# Reading a nanobody interface on QueH

The surface this nanobody covers on the bacterial epoxyqueuosine reductase QueH is a stretch of β-sheet flanked by helices and short loops. A computational model supplies every structure and every effect on binding here; nothing is measured.

Target sequence: MNKEKLLLHSCCAPCAAYIAGKLAKDFILTLFFYNPNIQPKYEYTRRLSEIKRFAKAKGIGLIEAEYDAPDWFNRTVDHAADPEKGGRCGICFSKRLEKTARFAKENNFDIWGTTLTISPHKSASVINCIGKNLEDEYNIAFLESDFKKQDGFKKSMEIARVYDFYRQDYCGCLYSQIRK

Starting nanobody: EVQLVESGGGLVQPGGSLRLSCAASGFDDFRKSTIHWVRRAPGKGEELVARIYPYDGSTYYADSVKGRFTISADISKNTAYLQMNSLRVEDTAVYYCARGPGKIYSEDVLELLDHWGQGTLVTVSS

Predicted structure:
């Protein structure tokens, strides 16, 4: 079988587990954990630990990129007061997806994608627009998706129960906690 | 061009020691690739022995070599090392240095290794 190599940006274990299950028959998957937005560092470590456990259990490749939180803050500081889904979230998505696209191109992956479209709180159209622009910029195929369809979020939560995954209650950034 | 060159193989008696070296060249940043030692014993497939991510020193060891082998890296020389102690006959193999992109956590996915050295033979025998 000549499956394409897919680099899948992943923010949490439940979402990655569901989406990896959907894509495994069509692709050779590698999970890419790049989430400088997650604070504090112990929350980052907890989420990483859960996705490591999943990746090991399934024999799926997992790559961790740098936790460059200072650079993330430098890019978002002028948008601290923005509402959710506003300019700050767009900058956050762009930074995470750009790193993924560039890494995929530089390391001979065939296609890249993201788990971000599974969240009912994130716009699939915004995320896919960013992804398609990056496809053109880096000349590397982007897997356009809306993983919340067909009850994707619900299904990811059922998988979280089965694996006893930590279930997060905020997107990861401190700005989102403050605005709760 | 990324190149990996192994050295330090040879003949050693059971209980002996060897130190393998893997000199890397052509990397954009040696620290940000995971360096692996993989071995192939006669008539057997490839086995991941150890790996290191030089940036933070994170390591992994196969159960078969834990406590006997130590992987290390000298960033200033773009070189990884495998110190092999208490060698056994079953450690006889060709040892390959191989690179994977980024900080890899996958123990069993050798297909992520995109550059391989030529291998160095280690023979453990009386």
């Amino acid at each position: 079988m000549n499956k394409e190599k897919l680099l899948l940006h992943s923010c949490c274990a439940p979402c990655a587990a569901y989406i990896a299950g959907k894509l495994a028959k069509d692709f050779i998957l590698t999970l890419f954990f790049y989430n400088p937005n997650i604070q504090p560092k112990y929350e980052y470590t907890r989420r990483l630990s859960e996705i490591k456990r999943f990746a090991k259990a399934k024999g799926i490749g997992l790559i961790e990129a740098e936790y460059d939180a200072p650079d993330w803050f430098n890019r978002t500081v002028d948008h601290a007061a923005d509402p959710e889904k506003g300019g700050r979230c767009g900058i956050c998505f762009s930074k995470r997806l750009e790193k993924t696209a560039r890494f995929a191109k530089e390391n001979n992956f065939d296609i890249w994608g993201t788990t971000l479209t599974i969240s009912p709180h994130k716009s699939a159209s915004v995320i896919n627009c960013i992804g398609k622009n990056l496809e053109d910029e880096y000349n590397i195929a982007f897997l356009e998706s809306d993983f919340k369809k067909q009850d994707g979020f619900k299904k990811s939560m059922e998988i979280a129960r089965v694996y006893d995954f930590y279930r997060q209650d905020y997107c990861g950034c401190l700005y989102s906690q403050i605005r709760k | 061009e990324v190149q990996l060159v192994e050295s330090g193989g040879g003949l050693v008696q059971p209980g002996g020691s060897l130190r393998l070296s893997c000199a890397a060249s052509g990397f954009d940043d040696f620290r940000k690739s995971t360096i692996h030692w993989v071995r192939r014993a006669p008539g057997k497939g490839e086995e991941l022995v150890a790996r290191i991510y030089p940036y933070d020193g994170s390591t992994y060891y196969a159960d078969s070599v834990k406590g006997r082998f130590t992987i290390s890296a000298d960033i200033s020389k773009n070189t990884a090392y495998l110190q092999m102690n208490s060698l056994r006959v079953e450690d006889t193999a060709v040892y390959y240095c191989a690179r994977g992109p980024g900080k890899i956590y996958s123990e069993d996915v050798l297909e992520l290794l995109d550059h391989w050295g030529q291998g160095t033979l280690v023979t453990v025998s009386s």

Residues are numbered sequentially along each chain, without an antibody numbering scheme. At the start, the binder's CDR3 residues K103 and Y105 pair their backbones with target E64 and L62, and binder S106 hydrogen-bonds to the backbone of target I60 and L62. Binder P101 rests against target F103 and N107, binder L112 meets target T30, and K32 in CDR1 forms a salt bridge with target E66.

## CDR3 along the target strand

The first candidate, Y105L, is predicted to boost affinity for the target. The CDR3 tyrosine lies against target K52, L62 and E64 and hydrogen-bonds to E64. Leucine gives up that bond and trades K52 for L48, while keeping the backbone pairing with L62. Nearby, binder E107 and V109 gain contact with target K56 and G59, respectively, and binder S106 loses its bond to target I60. A smaller hydrophobic side chain may let the loop settle more comfortably. Y105L is carried forward.

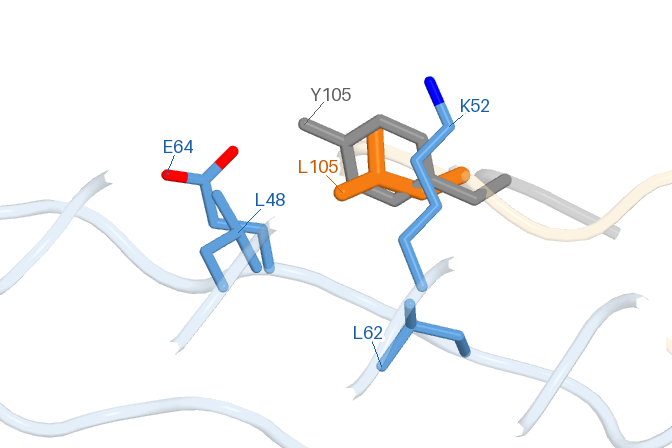
Y105L beside target L48, K52, L62 and E64, with the old side chain gray, the new one orange and target residues blue. Here and below, any dashes link polar atoms that lie close in one sampled model; the discussion ignores those that don't recur across predictions.

The binder bearing I104E is predicted to fall far short of the best design so far. The isoleucine only grazes target L62 and I63, yet with glutamate the model finds no reliable binding position. Those light contacts hardly explain the loss, though placing a charge beside hydrophobic residues could be costly.

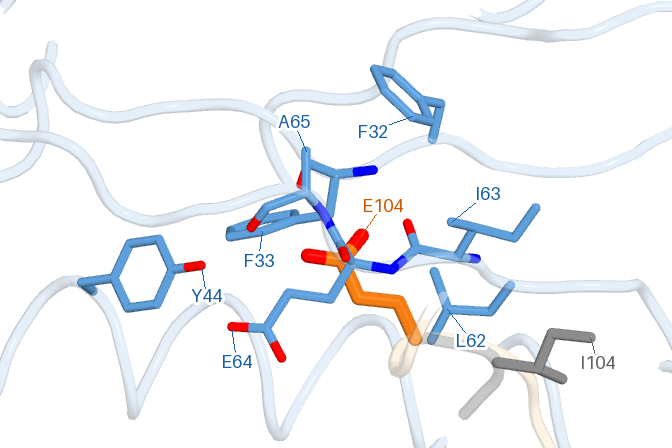
I104E laid onto the earlier pose, near target L62, I63 and E64.

## The flanks of the paired segment

The G102R+E111W variant is modelled to engage the target much less strongly than the best design so far. Binder G102 and E111 make only glancing contact with target F103 and I28, respectively, and the variant cannot be placed with confidence. Both edits add bulk to CDR3, and either or both could be responsible.

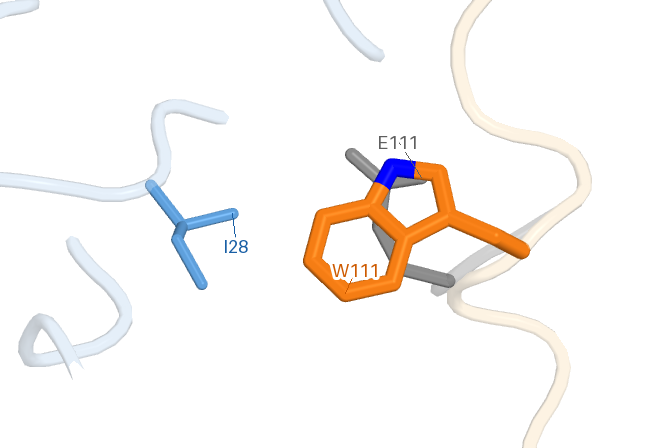
E111W laid onto the earlier pose, beside target I28.

With L112R, the predicted interface is far worse than that of the best design so far. Binder L112 sits against target T30, while the arginine version has no dependable pose. A long, charged side chain probably suits this spot on the sheet poorly.

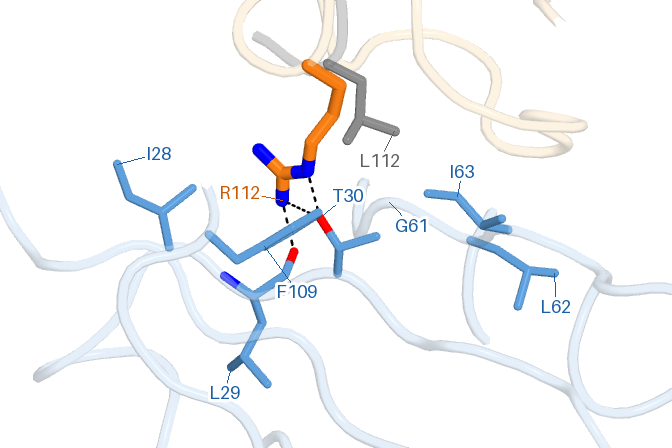
L112R with target I28, T30, I63 and F109.

Predicted binding with K103Y+V109S worsens sharply. Binder K103 holds target E64 through both a backbone hydrogen bond and a salt bridge, and binder V109 covers target G59 and G61. No convincing complex emerges after the edits. Tyrosine removes the charge and serine removes nonpolar surface, but their effects cannot be separated.

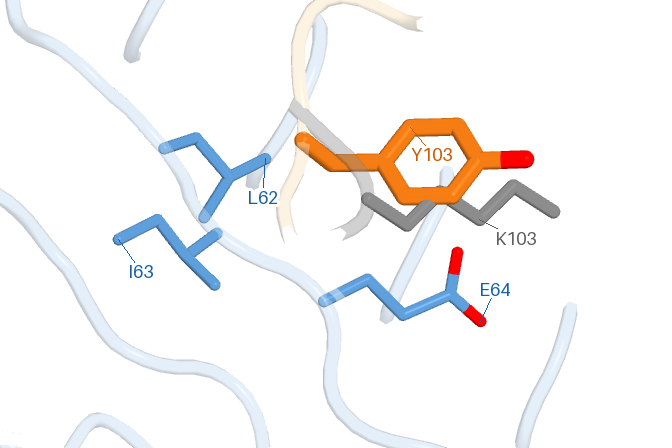
K103Y beside target L62, I63 and E64.

The P101F mutant is expected to bind far less avidly than the best design so far. Proline nestles against the target helix at F103 and N107, and the phenylalanine version finds no clear seat. Proline is compact and restricts the backbone, so both its fit and its effect on loop shape may matter.

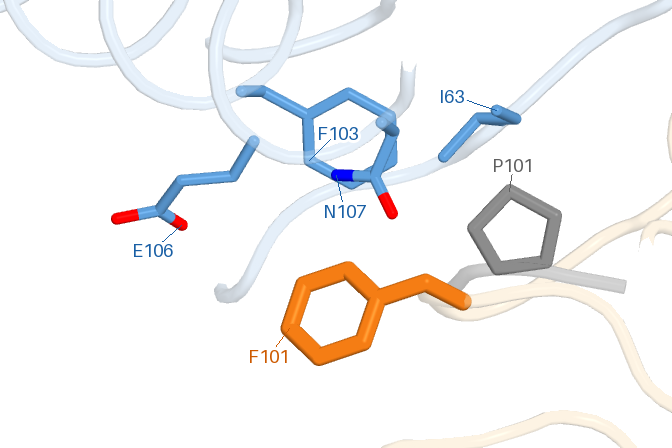
P101F with target I63, F103, E106 and N107.

## Where the strand meets the helices

L105W is predicted to compromise affinity relative to the best design so far. Tryptophan keeps the backbone bond to target L62 and, like the starting tyrosine, touches target K52 and hydrogen-bonds to E64. It loses leucine's packing against L48 and E64, while binder S106 and V109 lose theirs against target G61 and G59. Both aromatics rank below leucine, which suggests that a large ring here unsettles neighbouring residues.

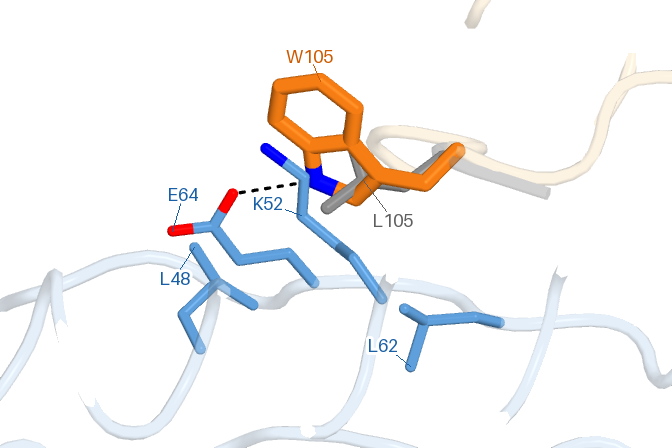
L105W among target L48, K52, L62 and E64.

The binder bearing G102I greatly underperforms the best design so far in the prediction. Glycine just brushes target F103, and the isoleucine version has no trustworthy placement. This single edit suggests that the position needs either very little bulk or a backbone shape that glycine adopts easily.

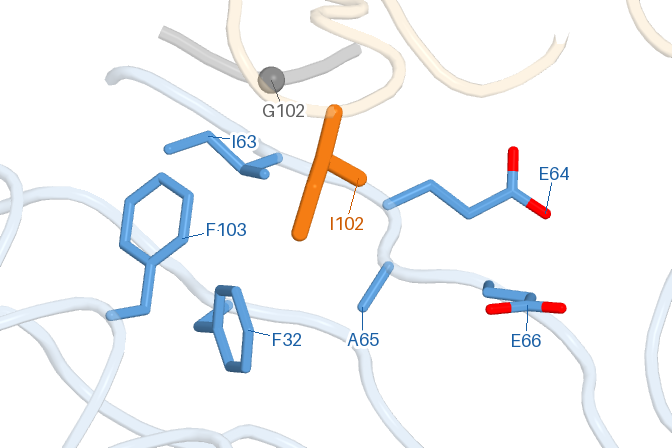
G102I near target I63, E64 and F103.

The L105R variant is computed to engage the target far more weakly than the best design so far. Leucine's contacts with target L48, L62 and E64 give way to an uncertain pose. Arginine could in principle pair with E64, but the two target leucines and the nearby positive K52 may make this an unwelcoming site.

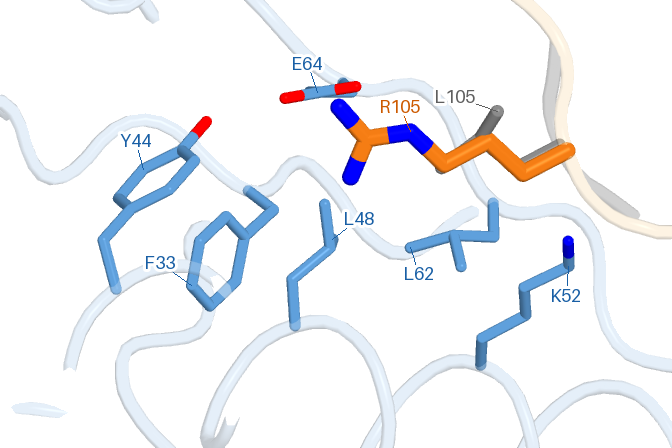
L105R laid onto the earlier pose, among target L48, K52, L62 and E64.

For S106I, the modelled interface is about equal to that of the best design so far. Serine touches target G61 and L62 and hydrogen-bonds to the L62 backbone. Isoleucine loses the bond but leans against target A55, K56 and L62. The added hydrophobic contact plausibly offsets the loss, and S106 stays.

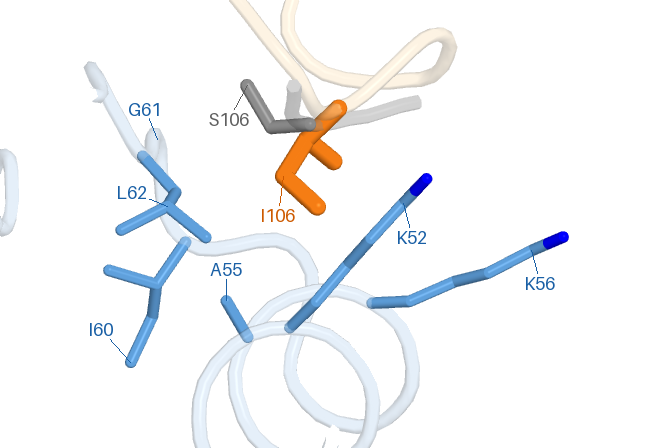
S106I with target A55, K56, G61 and L62.

Binding with K103T+V109N is predicted to worsen greatly. These edits again replace the lysine that pairs with target E64 and the valine over target G59 and G61, and again no reliable pose results. At least one of the two original side chains appears important, though neither is tested alone.

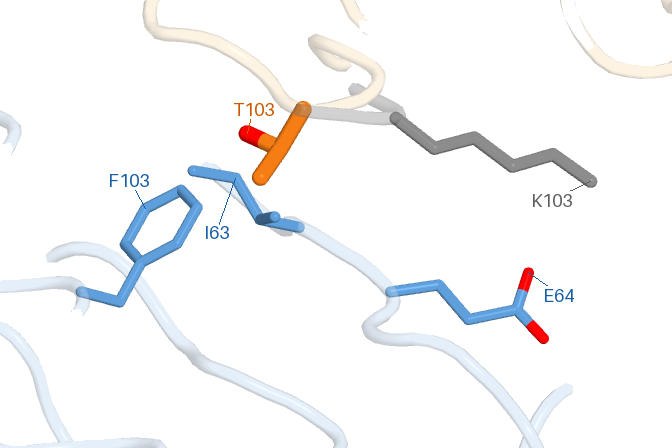
K103T laid onto the earlier pose, near target I63, E64 and F103.

## CDR1, the sheet face and the adjoining loop

The S33Y+E111Y mutant is expected to bind more avidly than the best design so far. Binder position 33, in CDR1, has no consistent target contact before or after. In CDR3, where E111 scarcely reaches target I28, Y111 lies against it and hydrogen-bonds to target T30 and the backbone of L29 and G61. Binder L105 also gains contact with target K52. Tyrosine's combination of ring and hydroxyl offers a plausible explanation at 111, but a contribution from S33Y cannot be excluded. Both edits are carried forward.

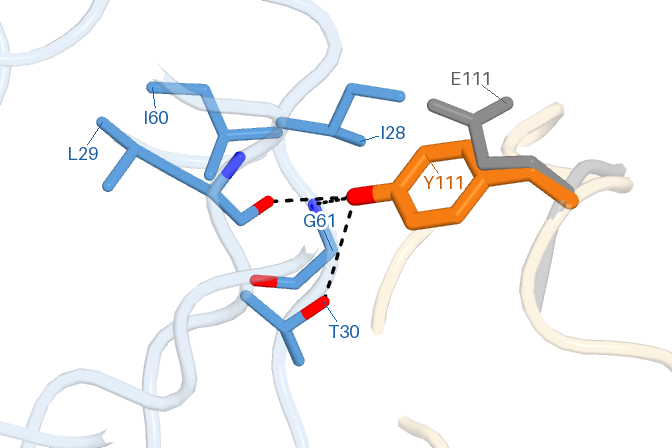
E111Y beside target I28, L29, T30 and G61.

I104A is predicted to cut affinity severely. The isoleucine's contact with target L62 and I63 is faint, yet the alanine version cannot be docked with confidence. Since both alanine and glutamate fare poorly, charge alone is not the explanation. Isoleucine may support the shape of CDR3, as β-branched residues favor an extended backbone.

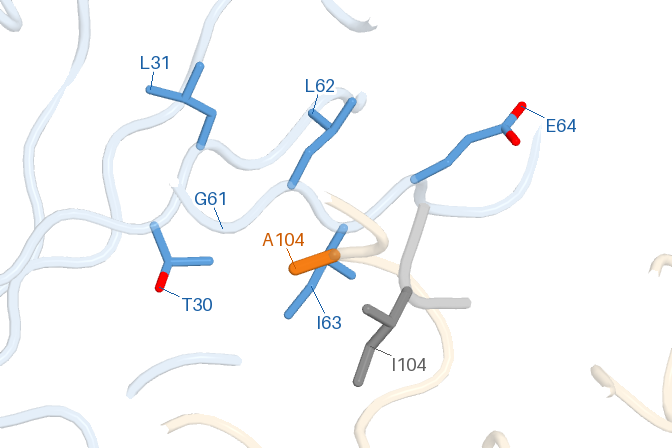
I104A laid onto the earlier pose, near target T30, L62 and I63.

The binder bearing V109L+L112F is predicted to trail the best design so far by a wide margin. Binder V109 fits against target G59, I60 and G61, and binder L112 against target T30, whereas the variant has no well-defined pose. Both replacements are hydrophobic but larger, so size or shape may be limiting at one or both sites.

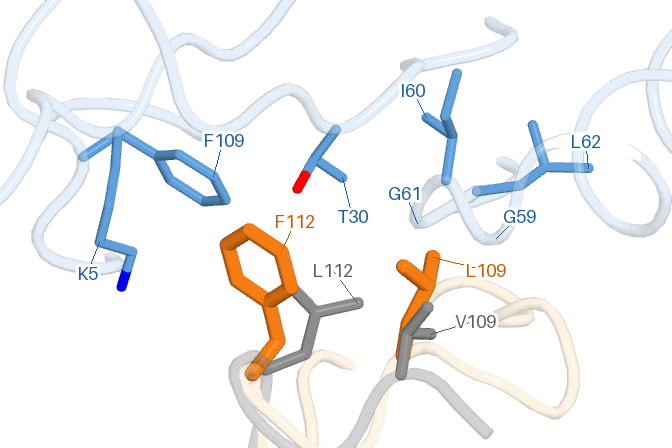
V109L+L112F laid onto the earlier pose, with target T30, G59, I60, G61 and F109.

Predicted binding with D108N improves on the best design so far. The CDR3 aspartate makes no lasting target contact, while asparagine rests on target G59 and hydrogen-bonds to its backbone. Binder Y111 loses its bond to target G61. The neutral amide can donate hydrogen bonds and is easier to bury than a carboxylate, which may suit this loop. D108N is kept.

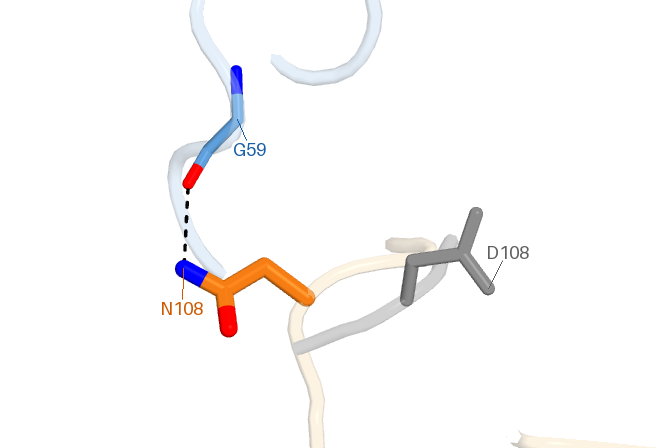
D108N beside target G59.

## The whole interface

The best design overall is S33Y+Y105L+D108N+E111Y. It is predicted to bind far better than the start, with a confidently modelled interface.

Final sequence: EVQLVESGGGLVQPGGSLRLSCAASGFDDFRKYTIHWVRRAPGKGEELVARIYPYDGSTYYADSVKGRFTISADISKNTAYLQMNSLRVEDTAVYYCARGPGKILSENVLYLLDHWGQGTLVTVSS

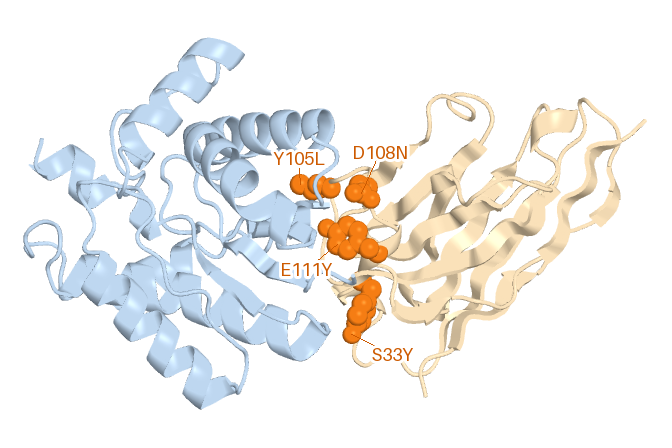
The final complex, with the target pale blue, the binder pale orange and the side chains from S33Y+Y105L+D108N+E111Y as orange spheres.

The predictions favor a CDR3 that pairs its backbone with target L62 and E64 through binder positions 105 and 103. Leucine is the preferred side chain tried at 105, while binder K103 and E107 supply salt bridges to target E64 and K56. Around that pairing, the models prefer proline at 101, glycine at 102 and isoleucine at 104, and accept serine or isoleucine at 106.

Further along the binder, the favored design has a neutral amide at 108 for target G59, a tyrosine at 111 for target I28, L29 and T30, and modest aliphatic side chains at 109 and 112. The evidence for the side chains at 103, 109 and 111 comes only from paired edits. The predictions argue against glutamate or alanine at 104, arginine at 105 or 112, aromatics at 101 or 105, and added bulk at 102. Even residues that hardly touch QueH can be costly to replace.